A binder for this site must cover exposed hydrophobic side chains on a set of strands while accommodating the acids and arginines around them, which are costly to bury without a partner. The target is a plasmid stabilization protein from Pseudomonadota, and the binder is a nanobody. All structures and binding changes come from a model's assessment of each variant's interface and are computed, not measured.

The target sequence is: MKLVFSREARDDFVRLRTFIAEHDAAAAERIARALVQGIGRLTRHPRLGKRVAIAPEEFAPDEIRDWLVSAYVVRYLVLGDRVVVLRIWHEKEDRP

The starting nanobody is: EVQLVESGGGLVQAGGSLRLSCVASGITLSPYITAWYRQPPGNERDWVATILLDGTKYADSVKGRFTVSRDNAKNTLYLQMNSLEPEDTATYYCWDGVFNIWGQGTLVTVSS

Here is the predicted structure of the unmutated complex.
């Protein structure tokens, strides 16, 4: 499957990498590599992520999923021939 | 400020039609995934339709009667509802999957 990043996901990745690098450049590089590897796995196994909960016992459409990589949540979409990365954030950020 | 605003709800007789609008402000509506849900009075929220980049999906209860569309120039998602039944009475909500945000809802009441 093809891998596509939304504009929002690209901005998220830059933001996260820049923030980490200001405090620990080695950690920023390690985490960036782990994210690239984890995201790359979705092209072969697109349903590794969990369905997105929008309320107790209620889920978003099955095509949108969350995948946890090294304390980062990757929200992505499965469309026919592609995986679209929608958002990336640290699990301790206040994201739904 | 980021928000979705639904409109077009109201009272209609069974067999009638309504078109709902969902206008986004502060963001561009996702080209990848958006959806319509509804919440009947006193009941849980039900899925109605999903708009994907490569197609649309509908709940069985609305297939053939409801049609979704979007107008990118107006940053607006539409739900065309035909052949309305009393069971379609609900507050209708739109949802954007990239930003994970909901509108405030618009009430549709279908009388027999």
């Amino acid at each position: 499957m093809k891998l596509v990043f939304s504009r929002e996901a690209r901005d998220d990745f830059v933001r996260l990498r820049t923030f980490i690098a200001e405090h620990d450049a080695a950690a920023a590089e390690r985490i960036a590599r782990a994210l690239v590897q984890g995201i790359g796995r979705l092209t072969r196994h697109p349903r590794l992520g969990k369905r997105v909960a929008i309320a107790p016992e209620e889920f978003a459409p099955d095509e949108i999923r969350d995948w946890l990589v090294s304390a980062y949540v990757v929200r992505y979409l499965v469309l026919g021939d592609r995986v679209v990365v929608l958002r990336i954030w640290h699990e301790k950020e206040d994201r739904p | 400020e980021v928000q979705l605003v639904e409109s077009g709800g109201g009272l209609v007789q069974a067999g009638g039609s309504l078109r709902l609008s969902c206008v986004a402000s502060g963001i561009t509506l996702s080209p990848y995934i958006t959806a319509w849900y509804r919440q009947p009075p006193g009941n849980e929220r039900d899925w109605v339709a999903t708009i994907l980049l490569d197609g649309t999906k509908y709940a069985d209860s609305v297939k053939g009667r409801f049609t979704v569309s979007r107008d990118n120039a107006k940053n607006t998602l539409y739900l065309q509802m035909n052949s309305l039944e009393p069971e379609d009475t609900a507050t209708y909500y739109c949802w954007d999957g990239v930003f994970n945000i909901w509108g405030q809802g618009t009430l549709v009441t279908v009388s027999s």

Numbering is sequential along each chain and follows no antibody scheme. Every mutation is in the binder and is made on the running best, initially the starting design.

What does Y32F, which removes a hydroxyl from CDR1, do? It is predicted to weaken binding greatly. Y32 lies against the target's S6, L77, V84 and L86, whereas the variant cannot be placed reliably. Phenylalanine would ordinarily suit such a surface, so the contacts do not explain the loss.

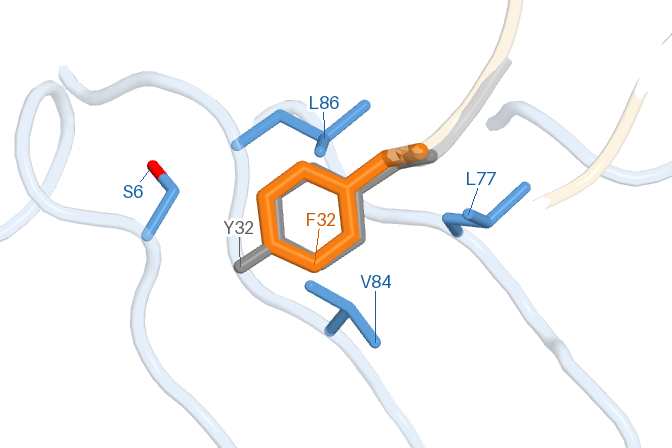
Y32F is shown with the old side chain in gray, the new one in orange, and target residues S6, L77, V84 and L86 in blue. The close-ups each come from a single predicted structure, whose polar contacts are dashed; a bond that most other predictions lack is treated as absent in the text.

What if Y32F comes with L52G in CDR2? The pair scores far below the starting design, which remains the running best. Glycine removes a side chain that rests on the target's E63 and L79, and the model finds no convincing arrangement. Since Y32F alone already scores poorly, the effect of glycine is unclear.

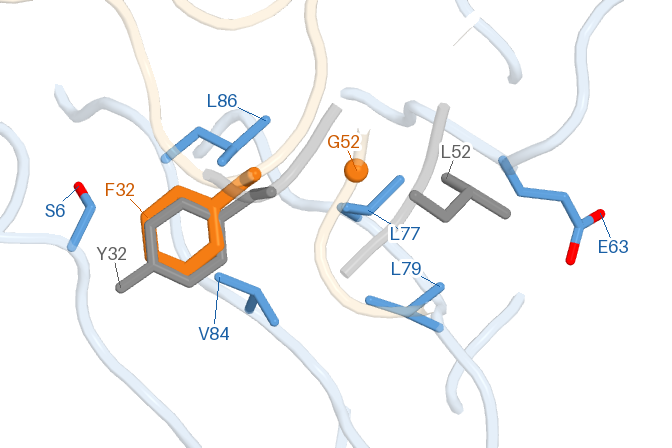
Y32F and L52G are shown with target residues S6, E63, L77, L79, V84 and L86.

How do L53P in CDR2 and V98T in CDR3 fare? Predicted affinity increases, and both enter the running best. Proline keeps leucine's contact with the target's L79 and may stiffen the loop. V98 touches the target's E8, L86 and R87, while threonine touches only E8. A hydroxyl may suit that charged neighbor better than a methyl does, but this step isolates neither mutation.

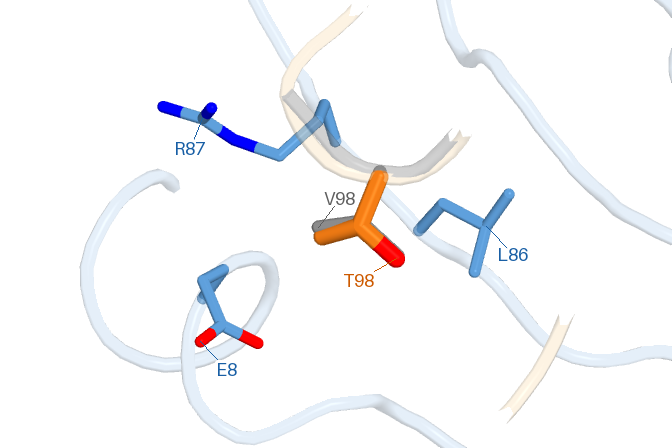
V98T is shown with target residues E8, L86 and R87.

What follows from Y32E in CDR1 with T50S in CDR2? By the model, the variant is much less likely to bind, and its position is uncertain. In the running best, Y32 covers the target's S6, V84 and L86, and T50 meets the target's P61. Burying a carboxylate against valine and leucine is a plausible cost, though losing threonine's methyl could contribute.

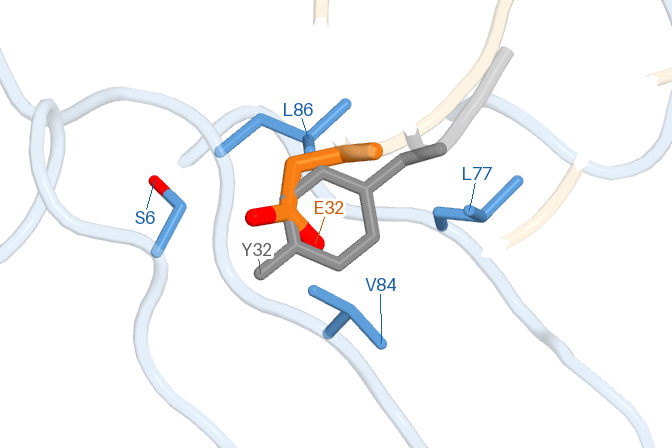
Y32E is shown with target residues S6, L77, V84 and L86.

What happens when F99N and N100E make CDR3 more polar? The design scores about level with the running best, and neither mutation is kept. N100 only grazes the target's I54 and R75, whereas glutamate forms salt bridges with its R75 and R95. Meanwhile, F99's packing against the target's E8 gives way to faint contact with E8 and R87.

Elsewhere, binder R45 reaches target E58, and binder D54 gains a hydrogen bond to the backbone of target G80. Gains and losses may cancel, and exposed salt bridges often yield little because water already solvates both charges.

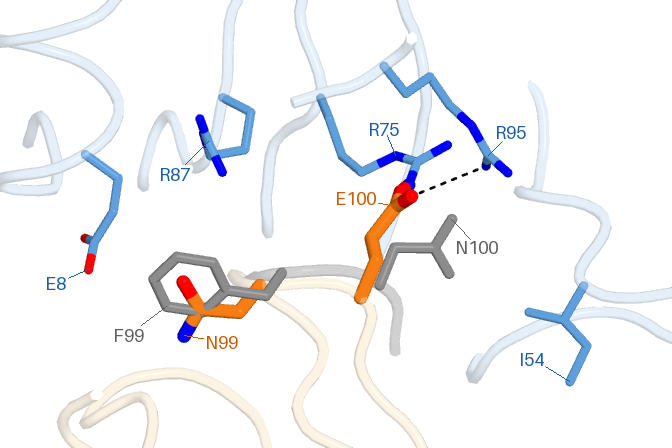
N100E and F99N are shown with target residues E8, I54, R75, R87 and R95.

What is the effect of T50V in CDR2 with T98D in CDR3? Predicted affinity decreases sharply. T50 and T98 rest on the target's P61 and E8, respectively, and no dependable complex emerges once they are replaced. Repulsion between the new aspartate and E8 is a reasonable suspect, though the valine is not tested separately.

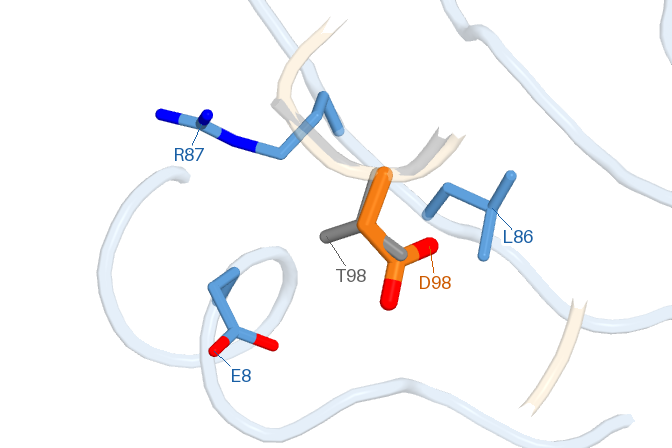
T98D, laid onto the earlier design's pose, is shown with target residues E8, L86 and R87.

How does Y32F fare on the current running best, together with F99H in CDR3? The pair is predicted to strengthen binding, and both are carried forward. F32 touches the target's S6, V84 and L86, as tyrosine does. Histidine keeps a ring against the target's E8 and adds a hydrogen bond to it, while binder D54 gains one to the backbone of target G80.

The bond to E8 is an appealing explanation, but neither mutation is isolated. Y32F evidently depends on context, since it now has P53, T98 and H99 alongside it in the binder.

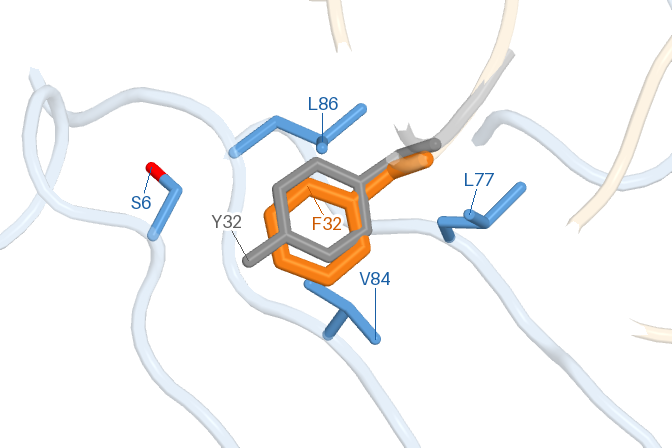
Y32F is shown with target residues S6, L77, V84 and L86.

What does N100M do in CDR3? It scores far below the running best. Asparagine only brushes the target's R75 and R95, while methionine packs against R75. A nonpolar chain might hinder that arginine's hydration, but the contacts do not account for so large a drop.

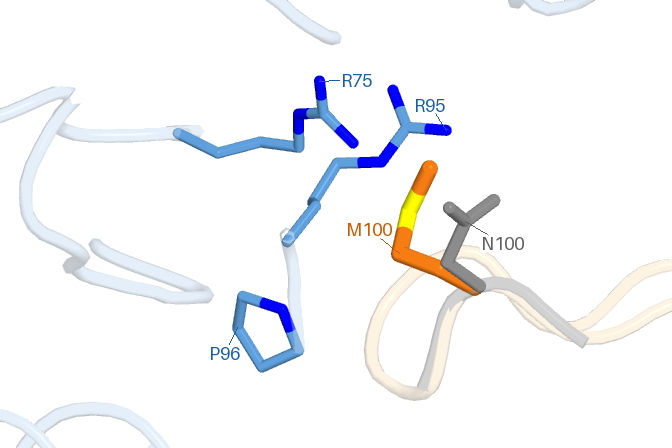
N100M is shown with target residues R75, R95 and P96.

What if F32Y and T98V restore two starting residues? The design is less likely to bind, by the model, so F32 and T98 stay. Tyrosine touches the same target residues as phenylalanine, and valine adds the target's L86 to the contact with E8. With P53 and H99 still in the binder, this step suggests that F32, T98 or both contribute in their own right.

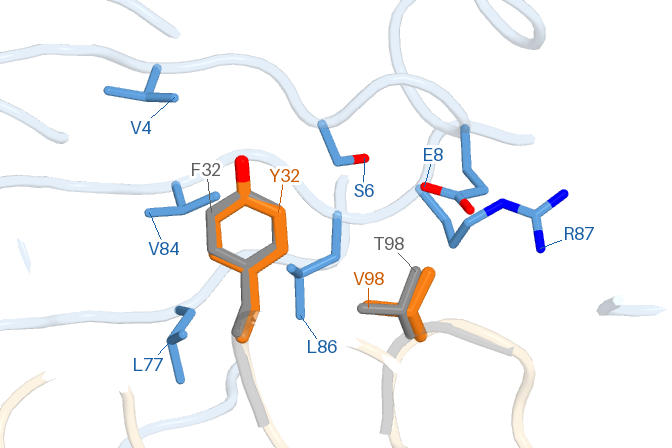
F32Y and T98V are shown with target residues V4, S6, E8, L77, V84, L86 and R87.

How does CDR2 respond to D54W? The mutation is predicted to weaken binding severely. Binder D54 lies against the target's L79, hydrogen bonds to its G80 backbone and forms a salt bridge with its R82, despite the like charge of target D81 nearby. The tryptophan variant has no reliable placement, perhaps because a bulky neutral ring cannot replace those polar interactions.

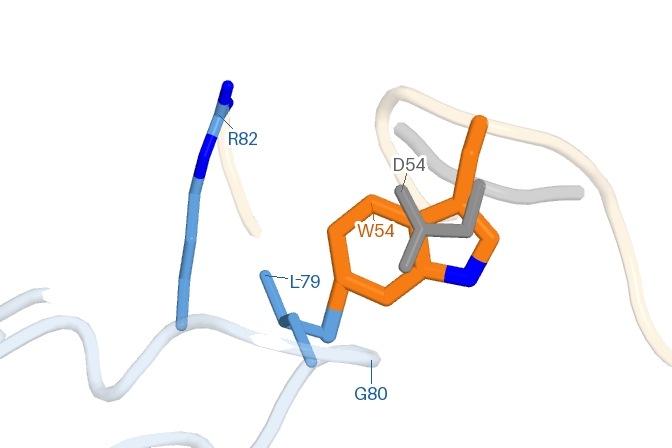
D54W is shown with target residues L79, G80 and R82.

What comes of H99L with N100Y in CDR3? Predicted affinity decreases. Leucine cannot make histidine's hydrogen bond and only skims the target's E8, R87 and P96, while tyrosine settles on the target's I54. Binder L52 and K57 lose their contacts with target E63, and binder D54 loses its bond to target G80. The new packing apparently fails to repay these losses.

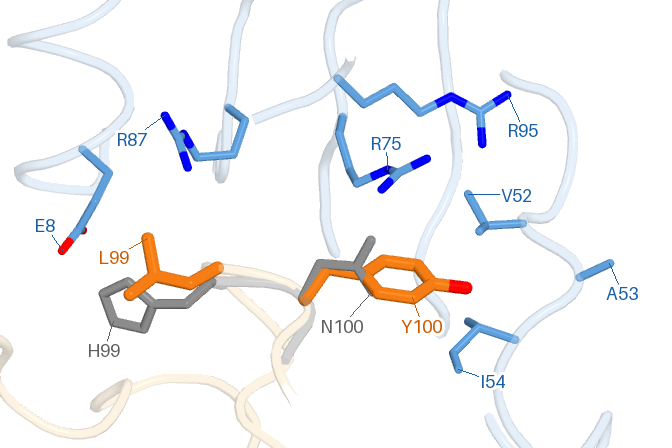
N100Y and H99L are shown with target residues E8, V52, A53, I54, R75, R87 and R95.

Where do F32M and I33T, neighbors in CDR1, leave the design? It scores far below the running best, and the model cannot dock it with confidence. F32 covers the target's S6, V84 and L86, and I33 covers its P61, I64 and L77. Trading a ring for a flexible chain and isoleucine for a smaller polar residue probably erodes this hydrophobic contact, in unknown shares.

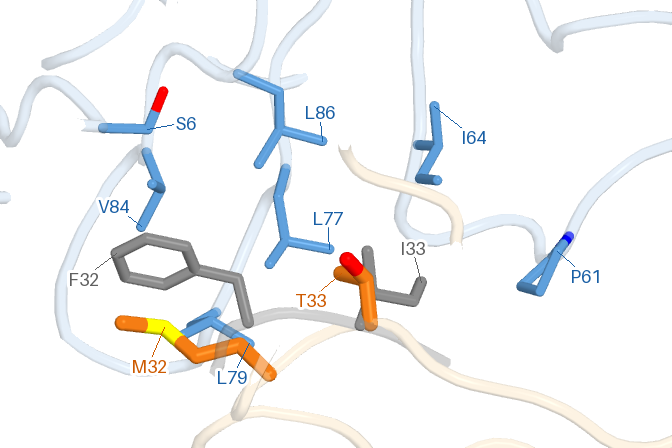
F32M and I33T, laid onto the earlier design's pose, are shown with target residues S6, P61, I64, L77, L79, V84 and L86.

What does F32L do by itself? By the model, it makes the nanobody much less likely to bind. Leucine keeps the target's V84 and L86 but loses S6, and binder D54 gives up its bond to target G80. Hydrophobicity alone seems insufficient here, and the ring's reach and flat shape may matter.

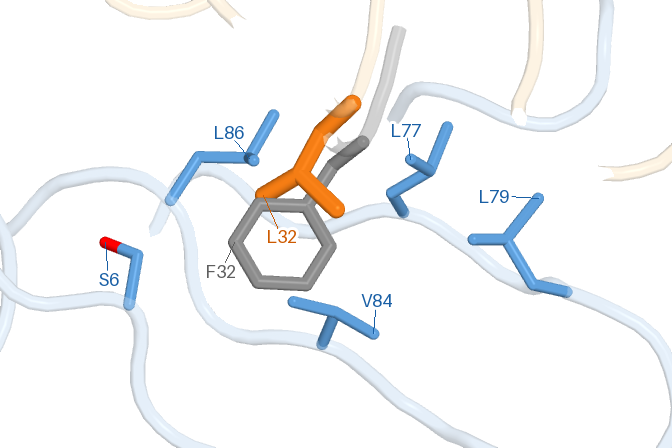
F32L is shown with target residues S6, L77, L79, V84 and L86.

What about D54Y in CDR2 with W95Y in CDR3? Predicted affinity decreases steeply, and no trustworthy complex results. D54Y removes the charge that pairs with the target's R82, while W95Y shrinks a ring lying on the target's A60, P61 and I64. Either could be responsible, though the first echoes D54W.

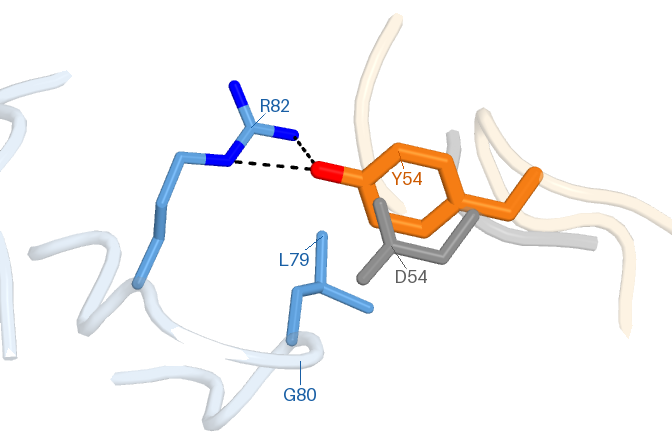
D54Y is shown with target residues L79, G80 and R82.

What happens when L52N puts an amide in CDR2? The variant scores above the running best and replaces it. Leucine touches the target's E63, L77 and L79, whereas asparagine keeps L79 and hydrogen bonds to the target's D62. A hydrogen bond donor plausibly suits this acidic loop better.

The surrounding interface shifts too. Binder F32 gains target V4, binder I33 trades target P61 for D62, and binder W47 meets P61 as binder T50 leaves it. Binder Y37 loses its hydrogen bond to the backbone of target F59. The gain may therefore reflect more than one new bond.

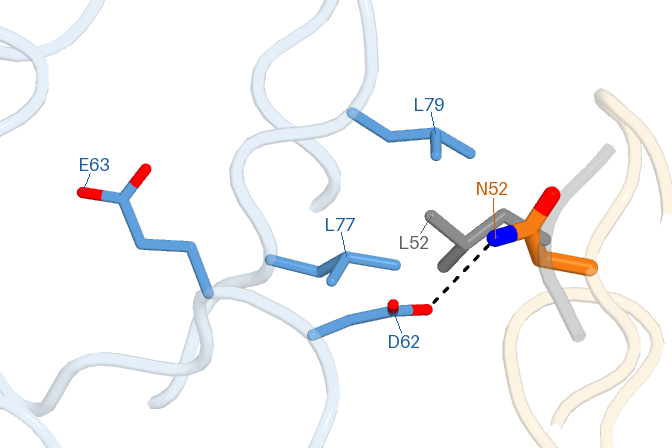
L52N is shown with target residues D62, E63, L77 and L79.

How do D54T in CDR2 and W95G in CDR3 fare? They are predicted to weaken binding greatly and are not kept. Threonine still touches the target's L79 but loses the salt bridge to its R82. Binder W95 spans the target's I54, P61 and I64, while glycine makes no consistent contact. Both losses could matter, and this step cannot separate them.

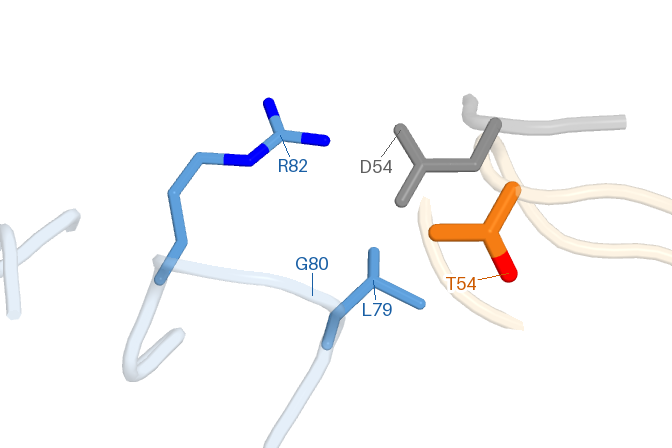
D54T is shown with target residues L79, G80 and R82.

The best design overall carries Y32F, L52N, L53P, V98T and F99H. It scores far above the start, and its interface is predicted with confidence.

Its sequence is: EVQLVESGGGLVQAGGSLRLSCVASGITLSPFITAWYRQPPGNERDWVATINPDGTKYADSVKGRFTVSRDNAKNTLYLQMNSLEPEDTATYYCWDGTHNIWGQGTLVTVSS

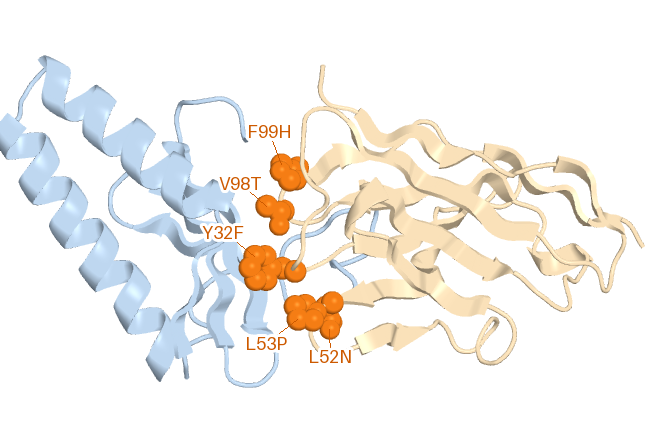
The final complex is shown with the target in pale blue, the binder in pale orange, and side chains that differ from the start as orange spheres.

The predictions favor a hydrophobic center with polar partners at its rim. In the center, binder F32 covers the target's V4, S6, V84 and L86, and binder I33 meets its D62, I64 and L77. The binder's aromatic Y37, W47, W95 and W102 together cover the target's I54 and P61. At the rim, the favored binder residues are a hydrogen bond donor at 52 and a lysine at 57 for target D62, an acid at 54 for target R82, and threonine and histidine at 98 and 99 for target E8. Phenylalanine at 32 is favored only in designs that also hold P53, T98 and H99.

The predictions argue against leucine at binder position 32, tryptophan at 54 and methionine at 100. With less certainty, because the mutations come in pairs, they also disfavor an acid at 32 or 98, a polar residue at 33, a smaller side chain at 95, and leucine in place of histidine at 99.